Biochemist: The target is an integrase-like protein from Serpentinicella alkaliphila, possibly just one domain of it: MSQLLEKMKMDLTLNEYSPNTQKTYLDNVSHLSKHFAKPPGLLTEDDIRDYLFHSITVRKLSSSFVNTAYSAIKFFFETTLGRDWNM

The starting nanobody, numbered sequentially along its chain, is: QVQLQESGGGLVAAGGSLRLSCAASGNTSSIAVVGWYRQAPGKERELVASITSGGRTKYADSVKGRFTISRDNAKNTVYLAMASLKPEDTAVYYCAALAFVPDAGSGGDLTVKYYWGQGTQVTVSS

Modelled complex:
């Protein structure tokens, strides 16, 4: 697990997310990083828009699944990276 | 709510050109990505091109260099300019949009919504 994903796990614990939610969120950000073959800290808002569009349209994932992915990515950028979230 | 309406389809000879339009109405400021898909008879639907609200474009390999996606924000319309058309481009073309809309049940946080148009037929004759 990368240093950023370890920090994200710590942030999730400190914000009192359940272990199941922590796993789901970490899995989504890990998949995001693997999708682009680069660290998630280097991704832009357009990368995230493309990723979510691909998730619905190519991977055929449910609306519920994609909303969970959106929440996980939002947490990572806002809380772990400390960035403004501009979607 | 976002509504999408495609137009500009029709019959064209091989080597010809068409421009498809996807006009968006409703909560258009929430739209993050617009894409064009096509589905030929007996084939799976495939992504042809997409454009993000930040202006990033993507194309399927089969249309690169021939198709151009663009956006006119003043008209809330996304275009697909199709050139050098081939019989294998014959399909129903669909516009789709991904939007981030406020969800009252989550305190105004954004949720992801996805919308499809009705489709427009493109037929390329040899």
């Amino acid at each position: 697990m990368s240093q950023l994903l370890e920090k994200m796990k710590m942030d999730l614990t400190l914000n009192e997310y359940s272990p199941n939610t922590q796993k789901t969120y970490l899995d989504n950000v890990s998949h995001l990083s693997k999708h682009f073959a680069k660290p998630p800290g280097l991704l832009t808002e357009d990368d995230i828009r493309d990723y979510l569009f691909h998730s619905i349209t190519v991977r055929k994932l449910s609306s519920s699944f994609v909303n969970t992915a959106y929440s996980a990515i939002k947490f990572f950028f806002e809380t772990t990276l400390g960035r403004d979230w501009n979607m | 709510q976002v509504q999408l309406q495609e137009s500009g389809g029709g019959l064209v000879a091989a080597g010809g050109s068409l421009r498809l339009s996807c006009a968006a109405s409703g909560n258009t400021s929430s739209i993050a990505v617009v894409g064009w898909y096509r589905q030929a008879p007996g084939k799976e639907r495939e992504l042809v091109a997409s454009i993000t609200s930040g202006g990033r474009t993507k194309y399927a390999d089969s249309v690169k260099g021939r198709f151009t996606i663009s956006r006119d924000n003043a008209k809330n319309t996304v275009y697909l300019a199709m050139a050098s058309l081939k019989p294998e481009d014959t399909a129903v073309y669909y516009c789709a949009a991904l939007a981030f809309v406020p969800d009252a049940g989550s305190g105004g946080d954004l949720t992801v919504k996805y919308y499809w148009g009705q489709g427009t037929q493109v037929t390329v004759s040899s």

Structural biologist: Every structure and every effect on binding here is computed rather than measured.

Biochemist: The first step is V112E, in the nanobody's CDR3. What does the valine touch, and what happens?

Structural biologist: It rests against target Y70 and shares a backbone hydrogen bond with target N67. With glutamate, computed binding goes down sharply. The variant has no reliable pose, so its contacts are unknown, but burying a charge against the tyrosine ring is probably costly. The starting design remains the running best.

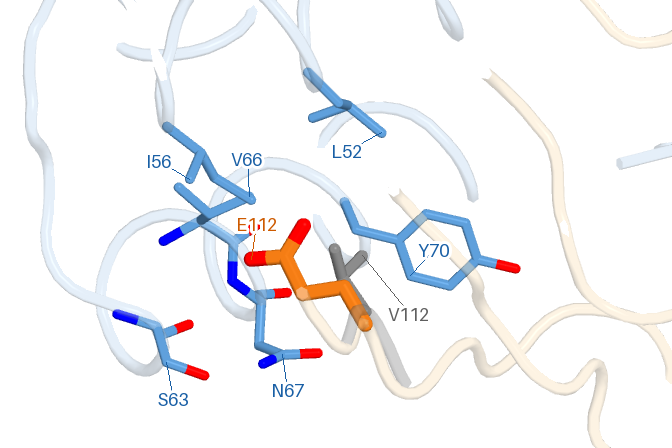
V112E, laid onto the starting pose near target V66, N67 and Y70, with the old side chain gray, the new one orange and target residues blue. Here and below, any dashes link polar atoms that lie close in one sampled model; the text goes by what most predictions agree on, which may be fewer bonds.

Biochemist: What about G35P, in CDR1?

Structural biologist: The glycine only grazes target F53. The modelled interface improves, and this becomes the running best. Proline packs against F53, plausibly filling space that glycine leaves empty. Elsewhere, binder R56 gains a backbone hydrogen bond with target D46, while binder Y37 loses its contacts with target F53 and T57.

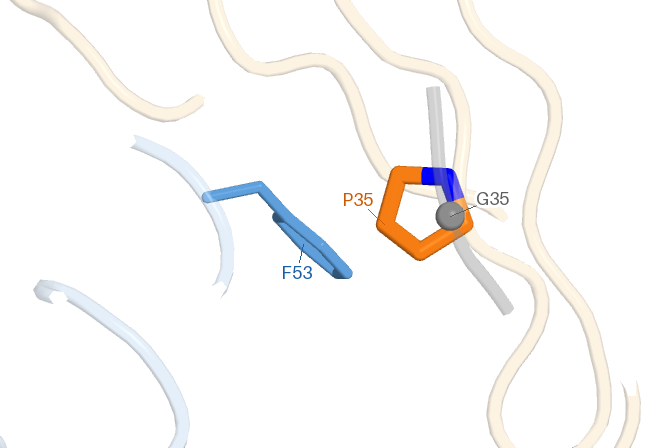
G35P beside target F53.

Biochemist: How does S50I fare, in CDR2?

Structural biologist: The serine also lies against target F53. The mutation is predicted to be very harmful and is dropped. No dependable pose emerges, though I suspect a bulky, branched side chain does not fit this close to the ring.

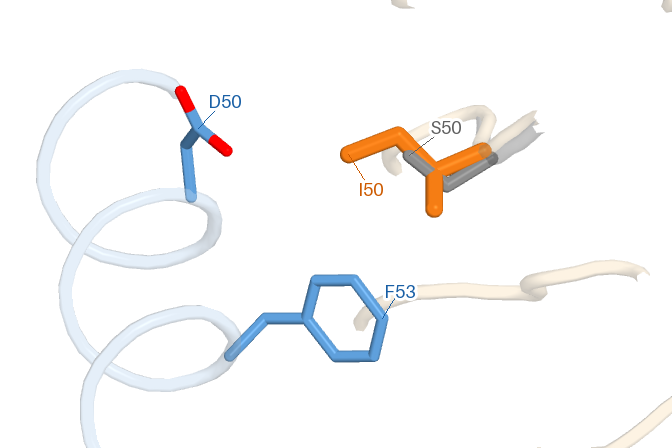
S50I, laid onto the earlier design's pose, with target D50 and F53.

Biochemist: And K58N, also in CDR2?

Structural biologist: The lysine lies against target D50 and forms a salt bridge with it. Computed binding hardly moves, and the running best keeps K58. Asparagine only brushes D50, so the bridge seems dispensable, perhaps because binder R56 also pairs with that aspartate.

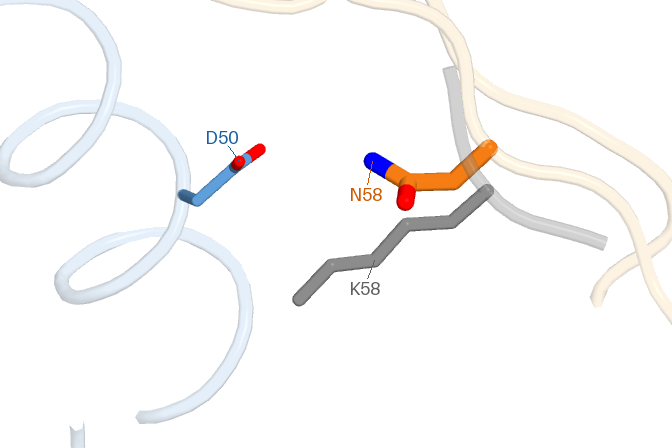
K58N beside target D50.

Biochemist: What does T111I do, in CDR3?

Structural biologist: The threonine makes only glancing contact with target N67. The mutation is computed to be favorable and joins P35 in the running best. Isoleucine is just as marginal against N67 in this model. Binder T52 picks up packing on target R49, and binder R56 loses its backbone bond with target D46. These contacts do not really explain the gain.

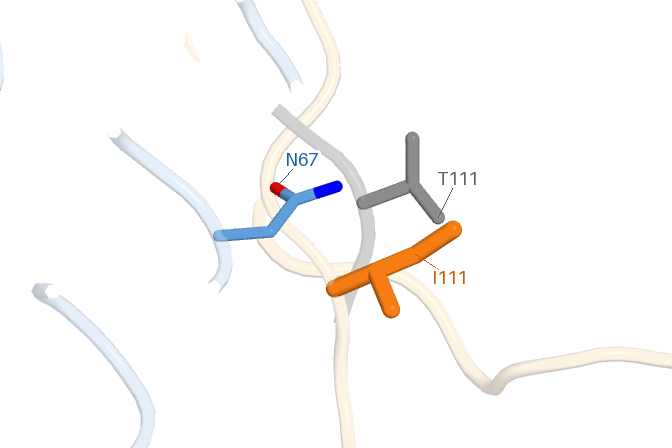
T111I beside target N67.

Biochemist: Next is S53N, in CDR2.

Structural biologist: That serine donates or accepts a hydrogen bond at target R49. With asparagine the modelled interface deteriorates, so serine stays. The new side chain leans on R49 without the hydrogen bond. Either the missing bond or the added bulk could be responsible.

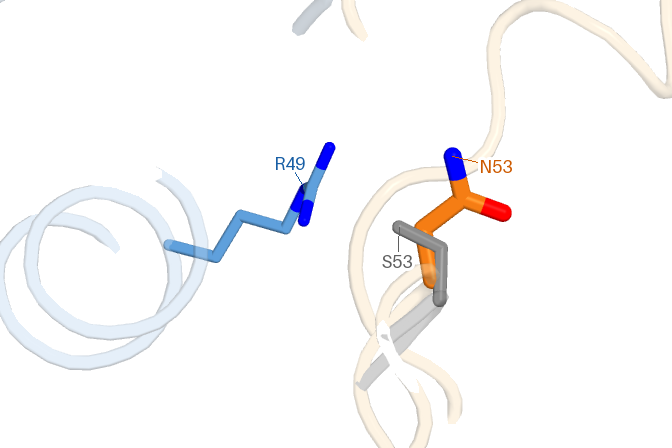
S53N beside target R49.

Biochemist: What happens with L110K, in CDR3?

Structural biologist: The leucine sits against target Y70. Computed binding goes up substantially, giving a new running best. Lysine keeps the Y70 contact, reaches target M87 and hydrogen-bonds to its backbone. Binder R56 also gains a hydrogen bond to target T44. Lysine probably suits this spot because its carbon chain can lie along the ring while its amino group finds a polar partner beyond.

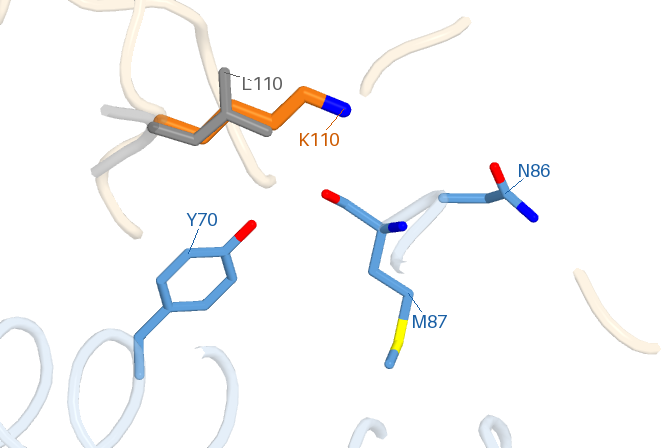
L110K with target Y70, N86 and M87.

Biochemist: Back at binder position 53, what about S53A?

Structural biologist: Again the starting point is serine, hydrogen-bonded to target R49. This mutation is predicted to be harmless, but brings no gain and is not kept. Alanine packs on R49, while binder T52 stops doing so. Since the hydrogen bond can go at little cost, asparagine's trouble is more likely its size.

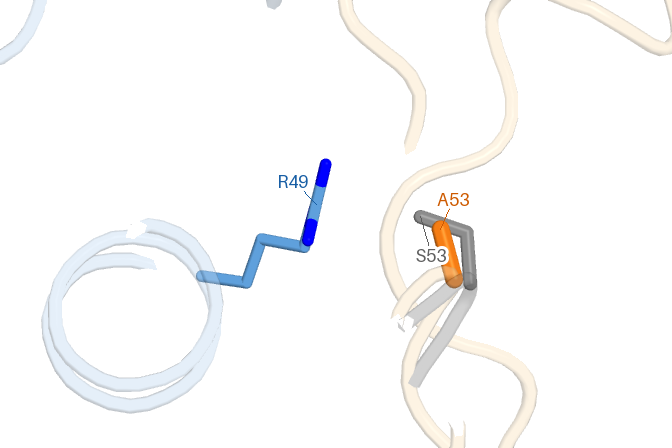
S53A beside target R49.

Biochemist: How about P35T?

Structural biologist: The proline packs against target F53. Threonine is computed to be strongly unfavorable, so proline stays. The F53 contact survives, but binder R56, L98 and Y114 lose contacts with target T44, L52 and T57, respectively. Merely touching F53 is evidently not enough. Proline's compact, nonpolar ring or its constrained backbone may help seat the surrounding residues.

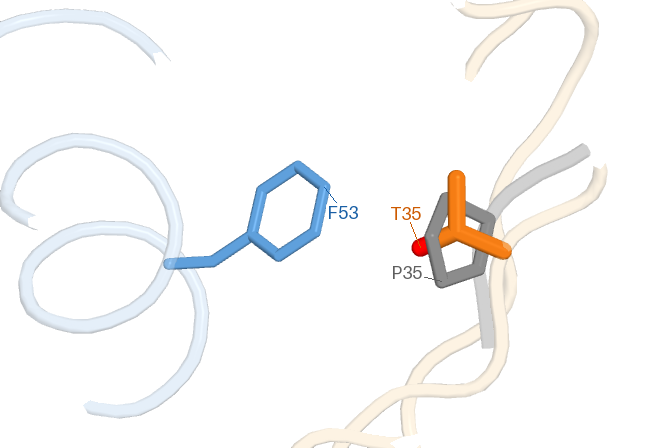
P35T beside target F53.

Biochemist: Then L98I, in CDR3?

Structural biologist: The leucine nestles against target L52 and F53. The modelled interface deteriorates badly, and the mutation is discarded. Isoleucine keeps F53 but trades L52 for target I56. Binder V112 comes off target Y70, and binder Y114 comes off F53. Binder R56 swaps its bond to target T44 for bonds with D46, and binder S50 gains contact with F53. Moving the branch closer to the backbone seems to disturb the fit well beyond this position.

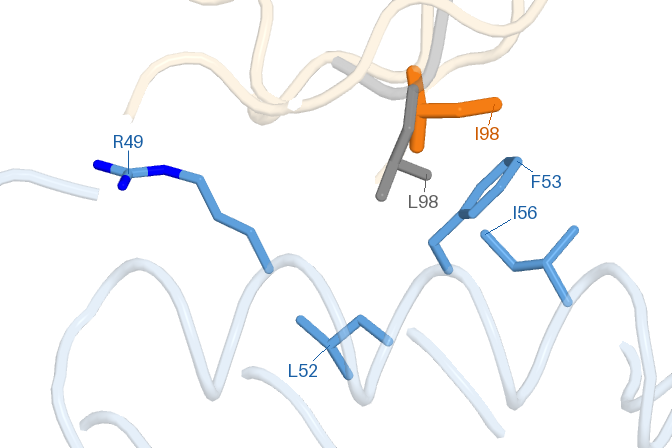
L98I among target R49, L52, F53 and I56.

Biochemist: What does A32V do, in CDR1?

Structural biologist: The alanine touches target R49. Computed binding goes down, and alanine is retained. Valine still touches R49, but binder T52 loses its packing there, so the larger side chain may crowd the arginine.

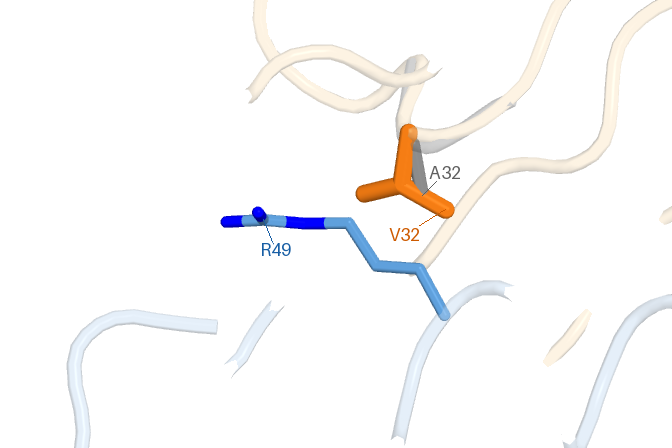
A32V beside target R49.

Biochemist: And K58L?

Structural biologist: In the running best, the lysine forms its salt bridge with target D50. Leucine is predicted to be harmful and is not adopted. It makes no lasting contact with the target, and binder R56 loses its hydrogen bond to target T44. Asparagine gives up the bridge in an earlier design without a clear penalty, so the likelier problem is a greasy side chain beside an acidic patch.

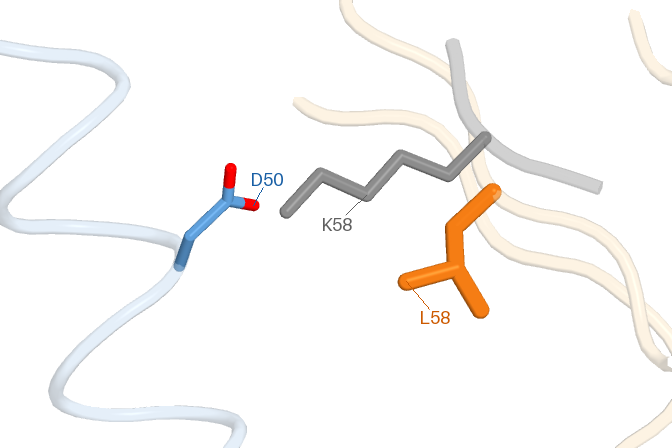
K58L beside target D50.

Biochemist: What comes of K110M?

Structural biologist: The lysine lies on target Y70 and M87 and bonds to the M87 backbone. Computed binding goes down steeply, so lysine stays. Methionine holds only Y70, and binder R56 and Y114 lose contacts with target T44 and T57, respectively. Methionine is long and flexible but, like leucine, has no side-chain hydrogen-bond donor. That points to lysine's amino group as the useful feature.

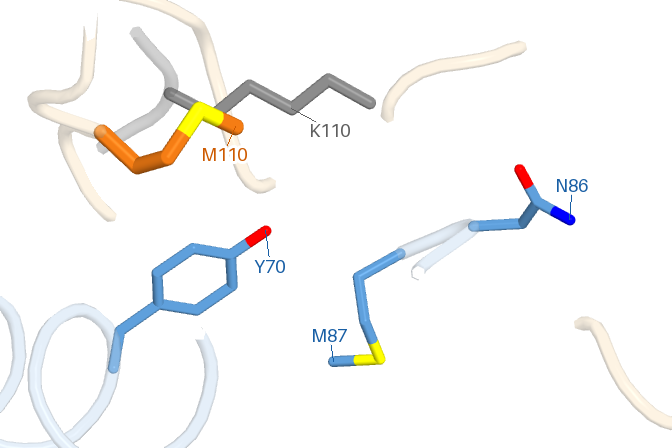
K110M with target Y70, N86 and M87.

Biochemist: How does V34T turn out, in CDR1?

Structural biologist: The valine has no persistent contact with the target. The modelled interface is essentially unchanged, as is the running best. Threonine makes no steady contact either, and its similar shape probably lets it stand in for valine.

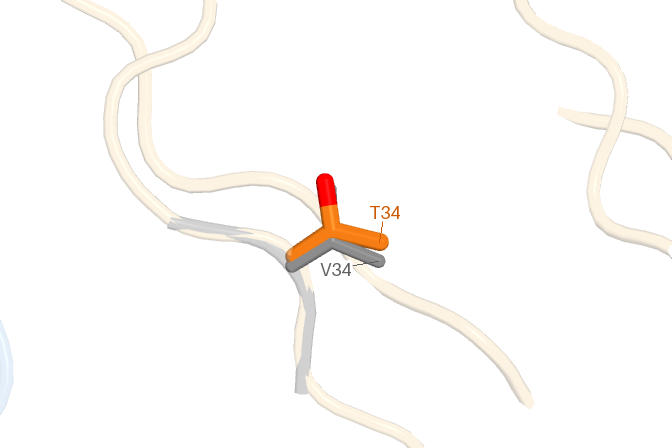
V34T, with no target residue close enough to be drawn.

Biochemist: What about G55S, in CDR2?

Structural biologist: The glycine just skims target D46. The mutation is computed to be neutral and is not carried forward. Serine is equally peripheral, which may be why it is tolerated, even though binder T52 and L98 lose their packing on target R49 and L52, respectively.

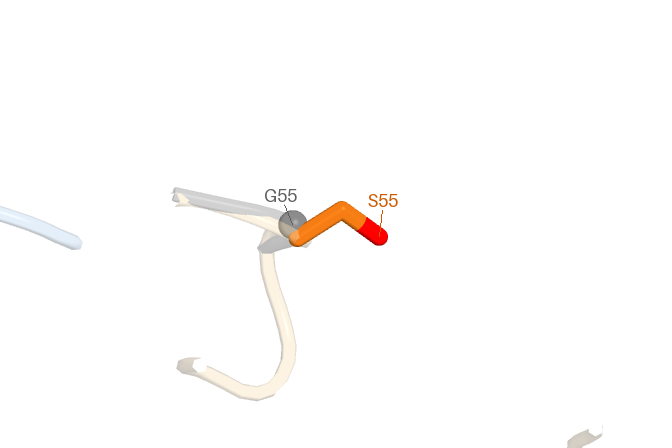
G55S, with no target residue near enough to be drawn.

Biochemist: And V33T, in CDR1?

Structural biologist: The valine contacts target R49 and F53. Computed binding stays about level, and the running best keeps valine. Threonine holds F53 but not R49, while binder G54 and R56 lose hydrogen bonds with target D46 and T44, respectively. A valine-like shape against F53 may be enough here.

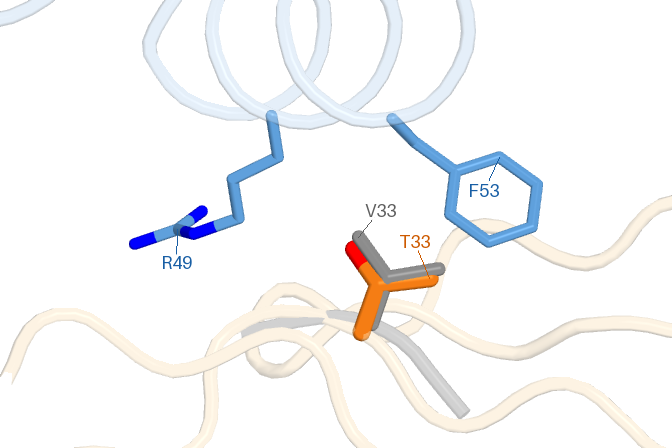
V33T with target R49 and F53.

Biochemist: What does F100Q do, in CDR3?

Structural biologist: The phenylalanine packs among target L52, Y70 and M87. Glutamine is predicted to be severely harmful and is rejected. The variant's pose is too uncertain to read contacts from, but a flexible, polar amide is presumably a poor substitute for an aromatic ring among those hydrophobic side chains.

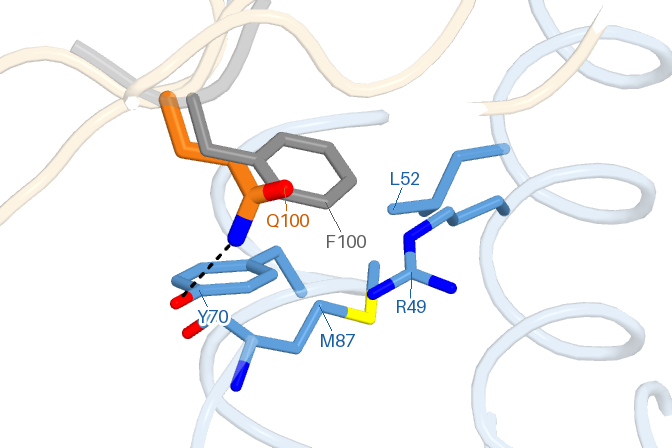
F100Q, laid onto the earlier design's pose, with target R49, L52, Y70 and M87.

Biochemist: How does L98N fare?

Structural biologist: The leucine, as before, rests on target L52 and F53. The modelled interface deteriorates greatly, so leucine stays. Asparagine keeps only F53. Binder S50 and R56 gain packing on target F53 and D50, but binder T52, R56 and V112 lose contacts with target R49, T44 and Y70, respectively. Both replacements at position 98 let go of L52 and loosen V112, suggesting that leucine's particular shape matters along with its hydrophobicity.

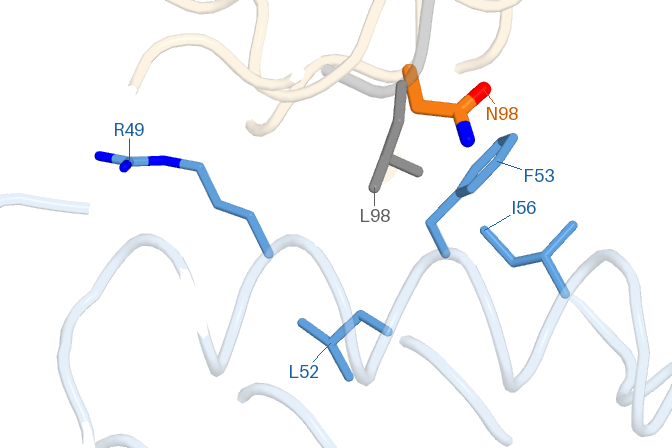
L98N among target R49, L52, F53 and I56.

Biochemist: Which design is best overall?

Structural biologist: The one carrying G35P, T111I and L110K. Its computed binding is far above that of the start, and its interface is modelled with confidence. Its sequence is: QVQLQESGGGLVAAGGSLRLSCAASGNTSSIAVVPWYRQAPGKERELVASITSGGRTKYADSVKGRFTISRDNAKNTVYLAMASLKPEDTAVYYCAALAFVPDAGSGGDKIVKYYWGQGTQVTVSS

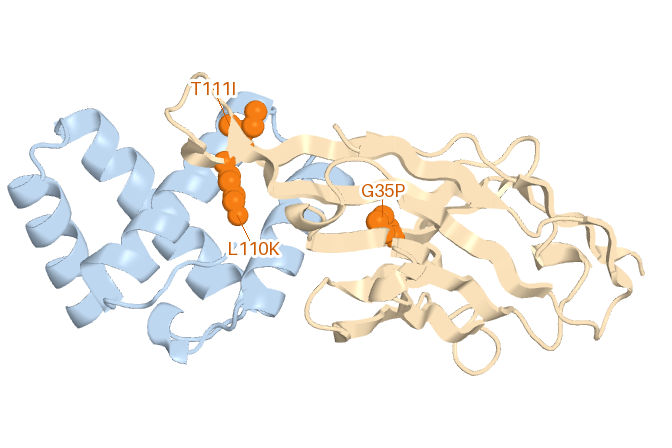
The whole final complex, with the target pale blue, the binder pale orange and the side chains that differ from the start as orange spheres.

Biochemist: So what does this target want from a binder?

Structural biologist: The predictions favor closely fitted nonpolar side chains over a mostly helical patch formed by target L52, F53, I56, V66 and Y70, with M87 alongside. On the binder, that means leucine at 98 against L52 and F53, phenylalanine at 100 among L52, Y70 and M87, valine at 112 on V66 and Y70, and proline at 35 on F53. Lysine is favored at 110, where it spans Y70 and bonds to the M87 backbone. Isoleucine is favored over threonine at 111 and packs on target N67 in the final model, though the reason for its benefit is unclear.

On the polar side, binder T52, G54 and R56 bond with target T44, D46, D47 and D50 between them, but no step tests those three binder positions. The predictions prefer a polar residue at binder position 58, not necessarily a charged one, and small residues at 32 and 53, next to target R49. Conservative changes at binder positions 33, 34 and 55 make little difference.

The things to avoid, according to the predictions, are charge at binder position 112, polar amides at 98 or 100, branching next to the backbone at 35 or 98, extra bulk at 32, 50 or 53, and purely nonpolar side chains at 58 or 110.